# A nanobody against a helical repeat surface

A helix that sets small nonpolar side chains among long charged ones poses a chemical problem: a binder must cover the greasy patch closely without leaving nearby charges buried and unpaired. The target here, a tetratricopeptide repeat protein from Archaea, offers such a surface. All structures and binding effects described are computed, and none comes from experiment.

Target: MEQENHPLDGDLELKAREARVYVIAGEGYLKERWYSQADSCFYNALLLQPDNLDANLGIGQIHLESRAYAKAAERFQKALDLNPEHTRAQKCYTLAMELNAESKDDHTSSIRRIYEADVSEKTVN

Starting nanobody: QVQLVESGGGLVQAGGSLRLSCAASGSISSDALWGWYRQAPGKQRELVAAILSVGTTGYADSVKGRFTLSRDNAKNTVYLQMNSLKPEDTAVYYCNVYDNRDYWGQGTQVTVSS

Structure prediction before any mutation:
């Protein structure tokens, strides 16, 4: 045997390699817009490596394409915490924050509808 | 001792197909990670495809939709079906198994002529 294997080192190395395969599979699903399958792959990568930058980028992208801009910004911020110089993470974070601000009226309208429904139900009952 | 034997490489016209096989001799854990890598002249070895013990399979962008990785656990063998081959797929293809350490095949040449 050319290399000494340590059981703990081998387990960590296997997890890192498995997380890489999950990221690659998730990126493939994301390109095809299979969001549920992509999401599952990226979260499995995070179960193996909680600080996996590429998995956080993948989940952030899913949130962007689902118009969940605040959640997207949170994921891109996690990627930036891991590598502040990551160009794609910087651009995606800025975009998510801008789009989140742009969706402000939709949130206001939804809050008002919930409030009006709640007041109406209490009045009738 | 685990040894990996690749087969199925060769010369093929662009648009053609090849099927690579990698058979392991010796004991391989059911948790082992199987994959194919390739190395073109003057380039670094790159991952082509890998399959997890749970069956999840990842492919490099350059081969997705054209290559299919499958595994036969009873035969300790993985297969790489390569369709719609392009000249840029020309490389030496290496089977890899990670099972507490790396095991590598000797490589099989794939040459795709235009």
């Amino acid at each position: 045997m050319e290399q000494e294997n340590h059981p703990l080192d081998g387990d960590l190395e296997l997890k890192a390699r498995e997380a890489r395969v999950y990221v690659i599979a998730g990126e493939g699903y994301l390109k095809e817009r299979w969001y549920s399958q992509a999401d599952s792959c990226f979260y499995n990568a995070l179960l193996l490596q909680p600080d996996n930058l590429d998995a956080n980028l993948g989940i952030g992208q899913i949130h962007l394409e689902s118009r969940a801009y605040a959640k997207a910004a949170e994921r891109f911020q996690k990627a930036l915490d891991l590598n502040p110089e990551h160009t794609r993470a910087q651009k995606c974070y800025t975009l998510a924050m801008e789009l989140n601000a742009e969706s402000k009226d939709d949130h206001t309208s939804s809050i008002r509808r919930i409030y009006e429904a709640d007041v109406s139900e209490k009045t009738v009952n | 001792q685990v040894q990996l034997v690749e087969s199925g490489g060769g010369l093929v016209q662009a648009g053609g197909s090849l099927r690579l096989s990698c058979a392991a001799s010796g004991s391989i854990s059911s948790d082992a990670l199987w994959g194919w890598y390739r190395q073109a002249p003057g380039k670094q070895r790159e991952l082509v495809a890998a399959i997890l013990s749970v069956g999840t399979t990842g492919y490099a962008d350059s081969v997705k939709g054209r290559f299919t990785l499958s595994r036969d656990n009873a035969k300790n063998t993985v297969y790489l079906q390569m369709n719609s081959l392009k000249p840029e797929d020309t490389a030496v293809y290496y089977c890899n198994v990670y099972d507490n350490r790396d095991y590598w095949g000797q490589g099989t040449q794939v040459t795709v002529s235009s």

Numbering is sequential along each chain, without an antibody scheme. Target residues are marked as such, and all others belong to the nanobody.

At the start, L33 in CDR1 rests on target R17 and V21, while CDR2 covers target E18, V21 and Y22. CDR3 lies along target E13, L14 and R17. Salt bridges join D102 to target R17 and framework D61 to target K31. Each trial is compared with the incumbent, the best design so far, which stays unless outranked.

## CDR2 and its neighbours on the helix

Q: What does G58V do in CDR2?

A: It ranks far worse. Glycine only grazes target V21, I24 and A25, and with valine the binder cannot be placed reliably. A branched side chain may be too bulky for this gap.

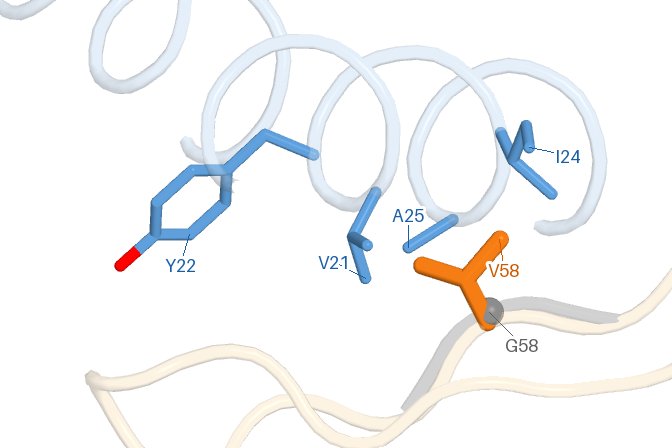
G58V laid onto the earlier pose near target V21, I24 and A25, with the old side chain gray, the new one orange and target residues blue. The close-ups each come from a single predicted structure, whose polar contacts are dashed; some don't hold up in repeat predictions, and the text doesn't count them.

Q: How do A50G and Y59L fare together in CDR2?

A: The pair ranks much lower. A50 rests against target V21 and Y59 brushes target I24, but the variant's placement is uncertain. Losing the alanine methyl could leave a hollow, though either change may be responsible.

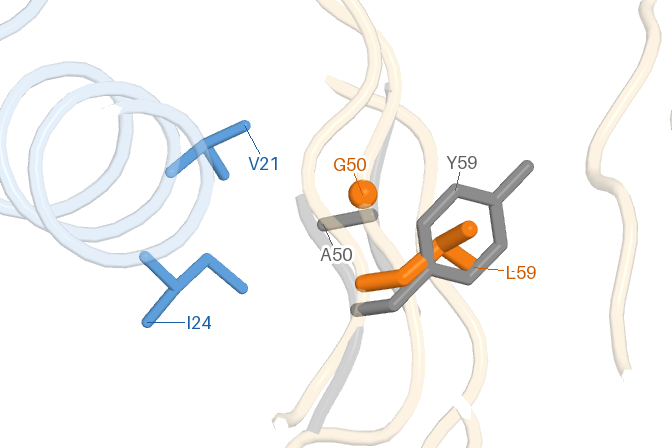
A50G and Y59L with target V21 and I24.

Q: What happens when G58F accompanies Y98F in CDR3?

A: The variant is far inferior by the score, with no dependable binding geometry. Y98 lies against target E13, L14 and R17, and phenylalanine preserves its ring. A new ring at 58 is the more drastic change, so crowding there is plausible.

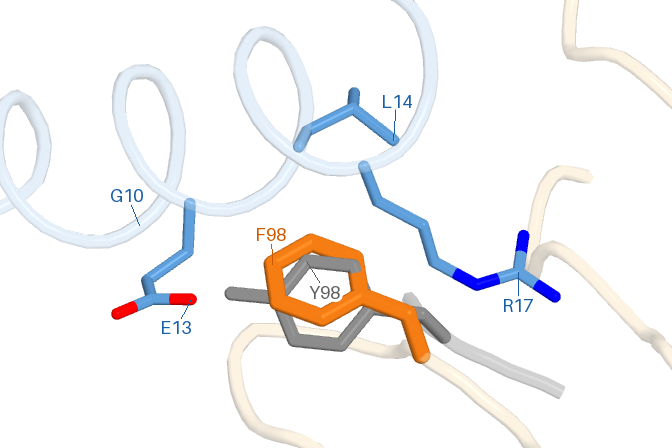
Y98F with target G10, E13, L14 and R17.

Q: What is the effect of A50L with R101K?

A: They are expected to reduce affinity greatly, and the binder's position becomes unclear. Leucine may overfill the space beside target V21, while lysine could alter the salt bridge from R101, in CDR3, to target E2. The two effects cannot be separated.

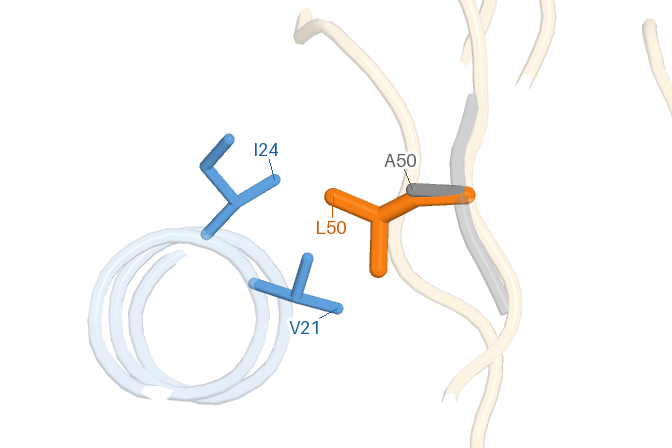
A50L laid onto the earlier pose near target V21 and I24.

Q: How does G58W with Y98K compare?

A: It ranks far lower and yields no trustworthy arrangement. Tryptophan adds great bulk where glycine sits near the helix. Lysine replaces a ring with a positive charge near target L14 and R17, so both changes are suspect.

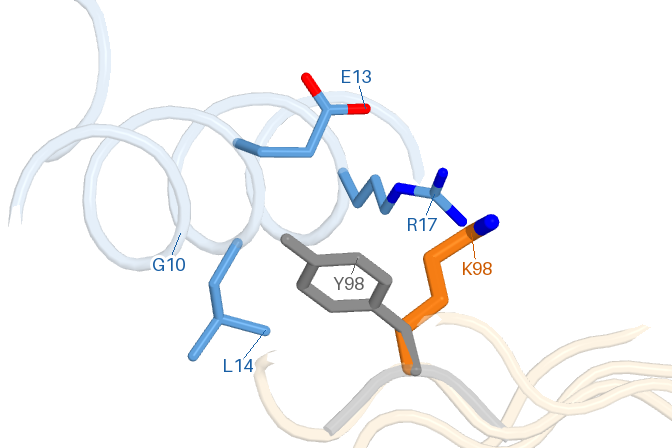
Y98K laid onto the earlier pose near target E13, L14 and R17.

Q: What follows from L52I and G58N?

A: The ranking is much worse, and the modelled complex is unreliable. L52, in CDR2, nestles against target E18, V21 and Y22, where isoleucine's earlier branch might fit poorly. Asparagine, meanwhile, brings a polar amide toward nonpolar target V21 and I24.

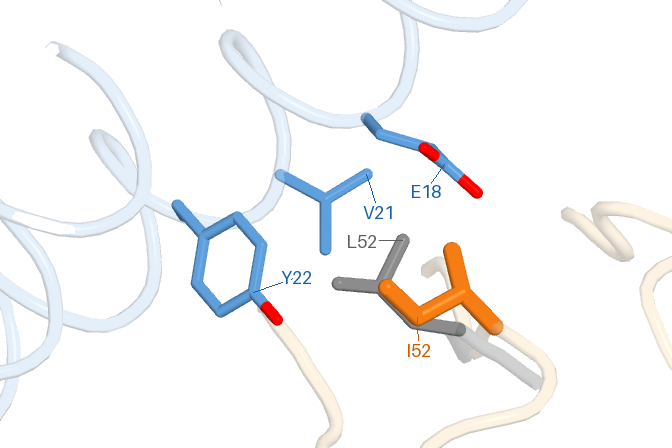
L52I laid onto the earlier pose near target E18, V21 and Y22.

## CDR3 and the target's N-terminal end

Q: What does lengthening an amide with N96Q do?

A: By the score, it is far inferior. N96, at the base of CDR3, only skims target R17, yet with glutamine no clear placement emerges. So light a contact does not explain the loss.

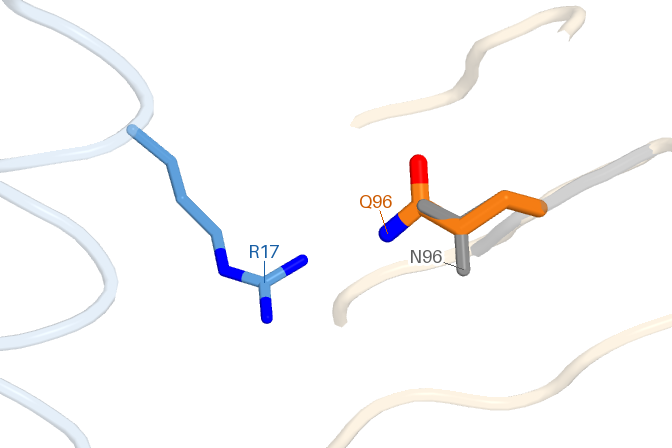
N96Q laid onto the earlier pose near target R17.

Q: And the same exchange further along, N100Q?

A: It ranks better and becomes the incumbent. The backbone of N100 forms a hydrogen bond with target N5, whereas Q100 has no persistent partner. The R101 salt bridge to target E2 also disappears. These losses do not explain the gain, but they suggest that neither link is essential.

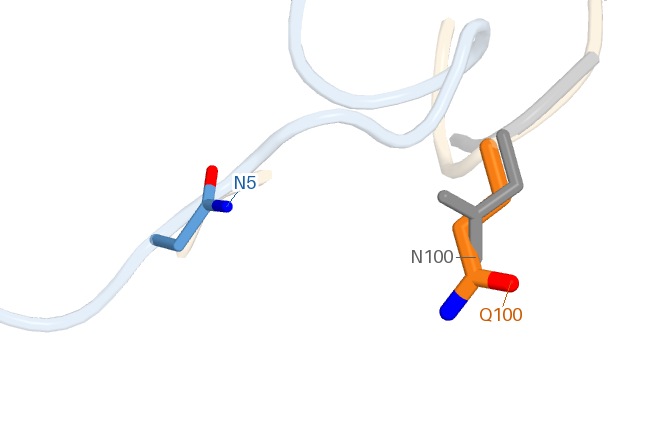
N100Q with target N5.

## The surface from target L14 to A25

Q: How do L52K and Y59F fare?

A: They rank far worse, leaving the docking in doubt. Lysine could pair with target E18, but it gives up leucine's branched hydrocarbon against target V21 and Y22. Y59F also removes a hydroxyl from a residue near target I24, so the cause is unresolved.

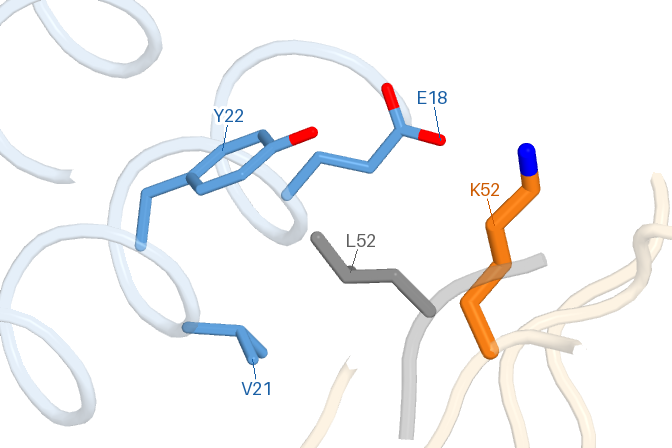
L52K laid onto the earlier pose near target E18, V21 and Y22.

Q: What comes of G58I with Y98I?

A: A large drop in affinity is predicted, with no credible placement. In the incumbent, Y98 makes a hydrogen bond to the backbone of target G10 besides covering target E13, L14 and R17. Isoleucine offers neither hydroxyl nor flat ring there, and may be too large at 58.

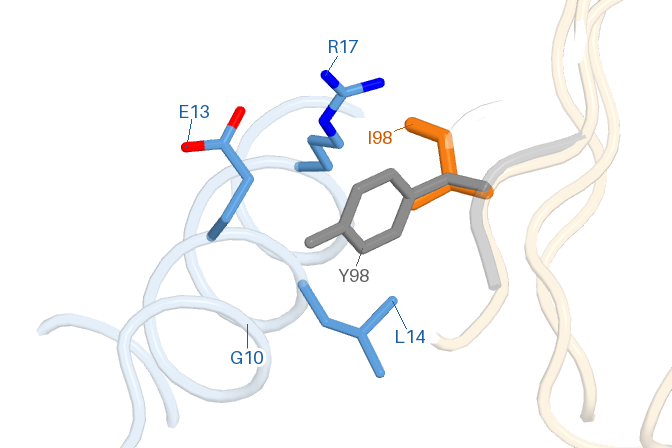
Y98I laid onto the earlier pose near target G10, E13, L14 and R17.

Q: What does T56Y do in CDR2?

A: It ranks much lower. Threonine leans on target Y22, and tyrosine keeps that contact while reaching target Y29 and C41. The wider footprint leaves the loss unexplained, and shows that more contact need not mean a better design.

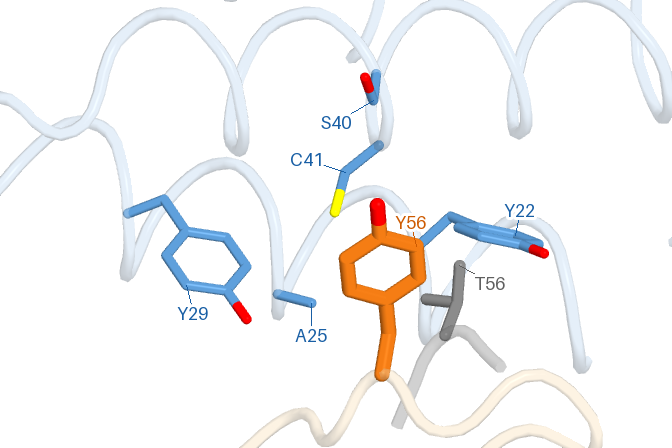
T56Y with target Y22, Y29 and C41.

Q: How does G58A combine with Y98F?

A: The pair is superior by the score, and joins Q100 in the new incumbent. Alanine settles against target V21, I24 and A25, which glycine only grazed. F98 gives up the hydrogen bond to target G10 but still covers target E13, L14 and R17. Q100 now touches target G10 and forms a hydrogen bond with target D11.

A methyl plausibly fills the gap at 58, though neither change is tested alone. Y98F also appears in the much poorer variant with G58F, which points to bulk at 58 as the trouble there.

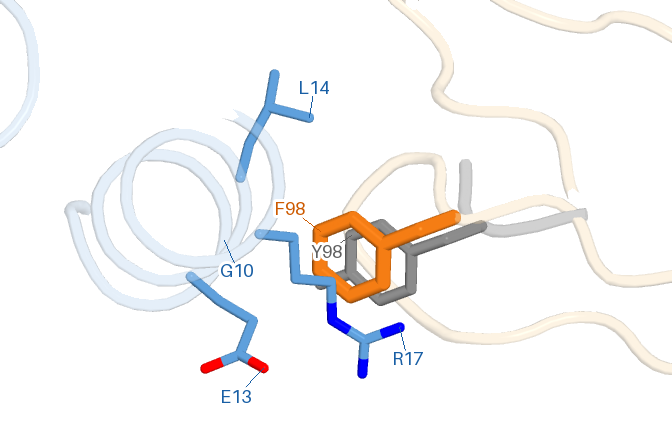
Y98F with target G10, E13, L14 and R17.

Q: What results from T57S with A58S in CDR2?

A: The variant ranks far worse, and its binding mode is uncertain. T57 makes only glancing contact with target A25. Serine at 58 is small, but may bury an unpaired hydroxyl against target V21, I24 and A25. A cost from T57S cannot be excluded.

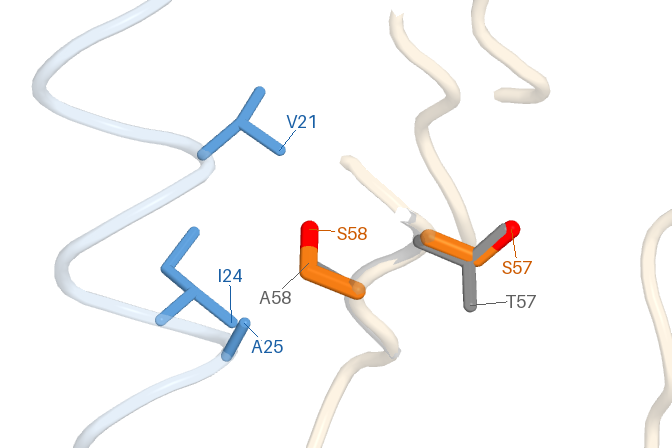
T57S and A58S laid onto the earlier pose near target V21, I24 and A25.

Q: What is the effect of S53E in CDR2?

A: It is expected to reduce affinity sharply. S53 sits just within reach of target E18, and with glutamate the complex is poorly defined. Repulsion between the carboxylates is a reasonable inference.

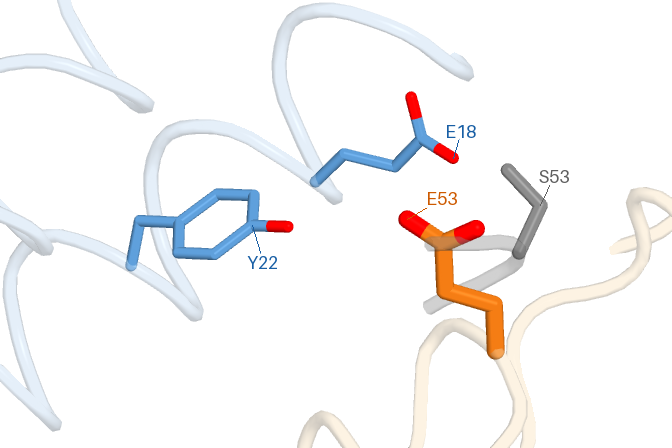
S53E with target E18 and Y22.

Q: How do L52Y and F98Q compare with the incumbent?

A: Together they rank far lower, without a convincing placement. Tyrosine may crowd leucine's seat among target E18, V21 and Y22, while glutamine swaps the ring on target L14 and R17 for a flexible polar chain.

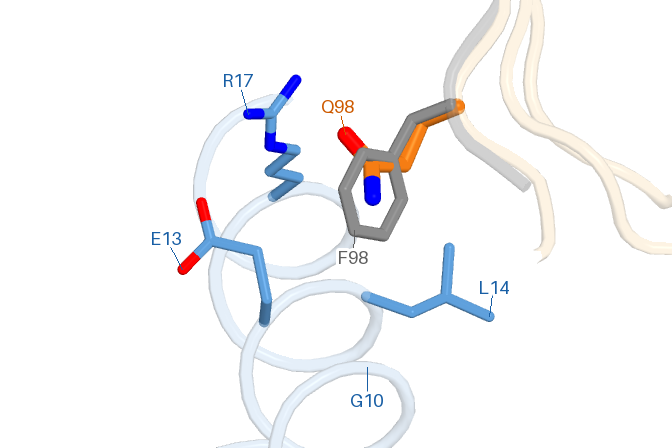
F98Q laid onto the earlier pose near target E13, L14 and R17.

Q: What does F98L do by itself?

A: It is far inferior by the score. The binder shifts, and leucine meets target L8, L14 and R17 but leaves target E13. L33 gains contact with target E18, and N96 a hydrogen bond to target R17, while Q100 loses target G10 and D11. A flat ring seems to position CDR3 in a way that leucine cannot.

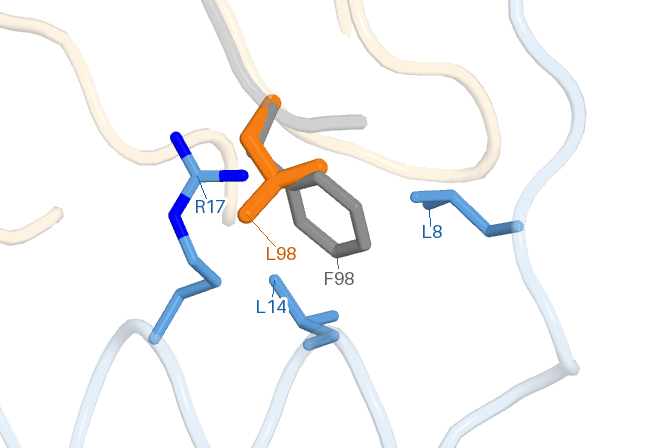
F98L with target L8, L14 and R17, the old binder laid onto the new pose.

## What this target wants

The best design carries G58A, Y98F and N100Q. It ranks far better than the start, and its interface is predicted with confidence.

Final nanobody: QVQLVESGGGLVQAGGSLRLSCAASGSISSDALWGWYRQAPGKQRELVAAILSVGTTAYADSVKGRFTLSRDNAKNTVYLQMNSLKPEDTAVYYCNVFDQRDYWGQGTQVTVSS

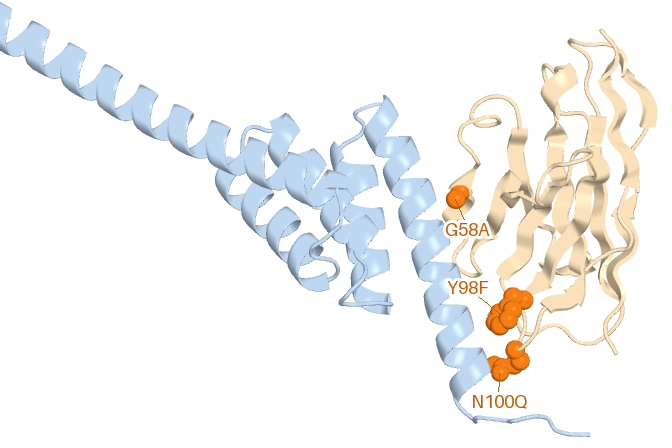
The final complex, with the target pale blue, the binder pale orange and the G58A, Y98F and N100Q side chains as orange spheres.

The predictions favor a close nonpolar fit around target V21, supplied by L33, A50, L52 and A58, with T56 beside target Y22. Position 58 appears to need something both small and nonpolar. At 98 they favor an aromatic ring across target E13, L14 and R17, with no need for a hydroxyl. Polar contacts frame this core: Q100 with target D11, D102 with target R17, D61 with target K31, and framework K64 with the backbone of target G28.

As single changes, the predictions argue against valine at 58, tyrosine at 56, glutamate at 53, glutamine at 96 and leucine at 98. Replacements at 50, 52, 57, 59 and 101 also rank poorly, but only in pairs, so the case for keeping those residues is less certain.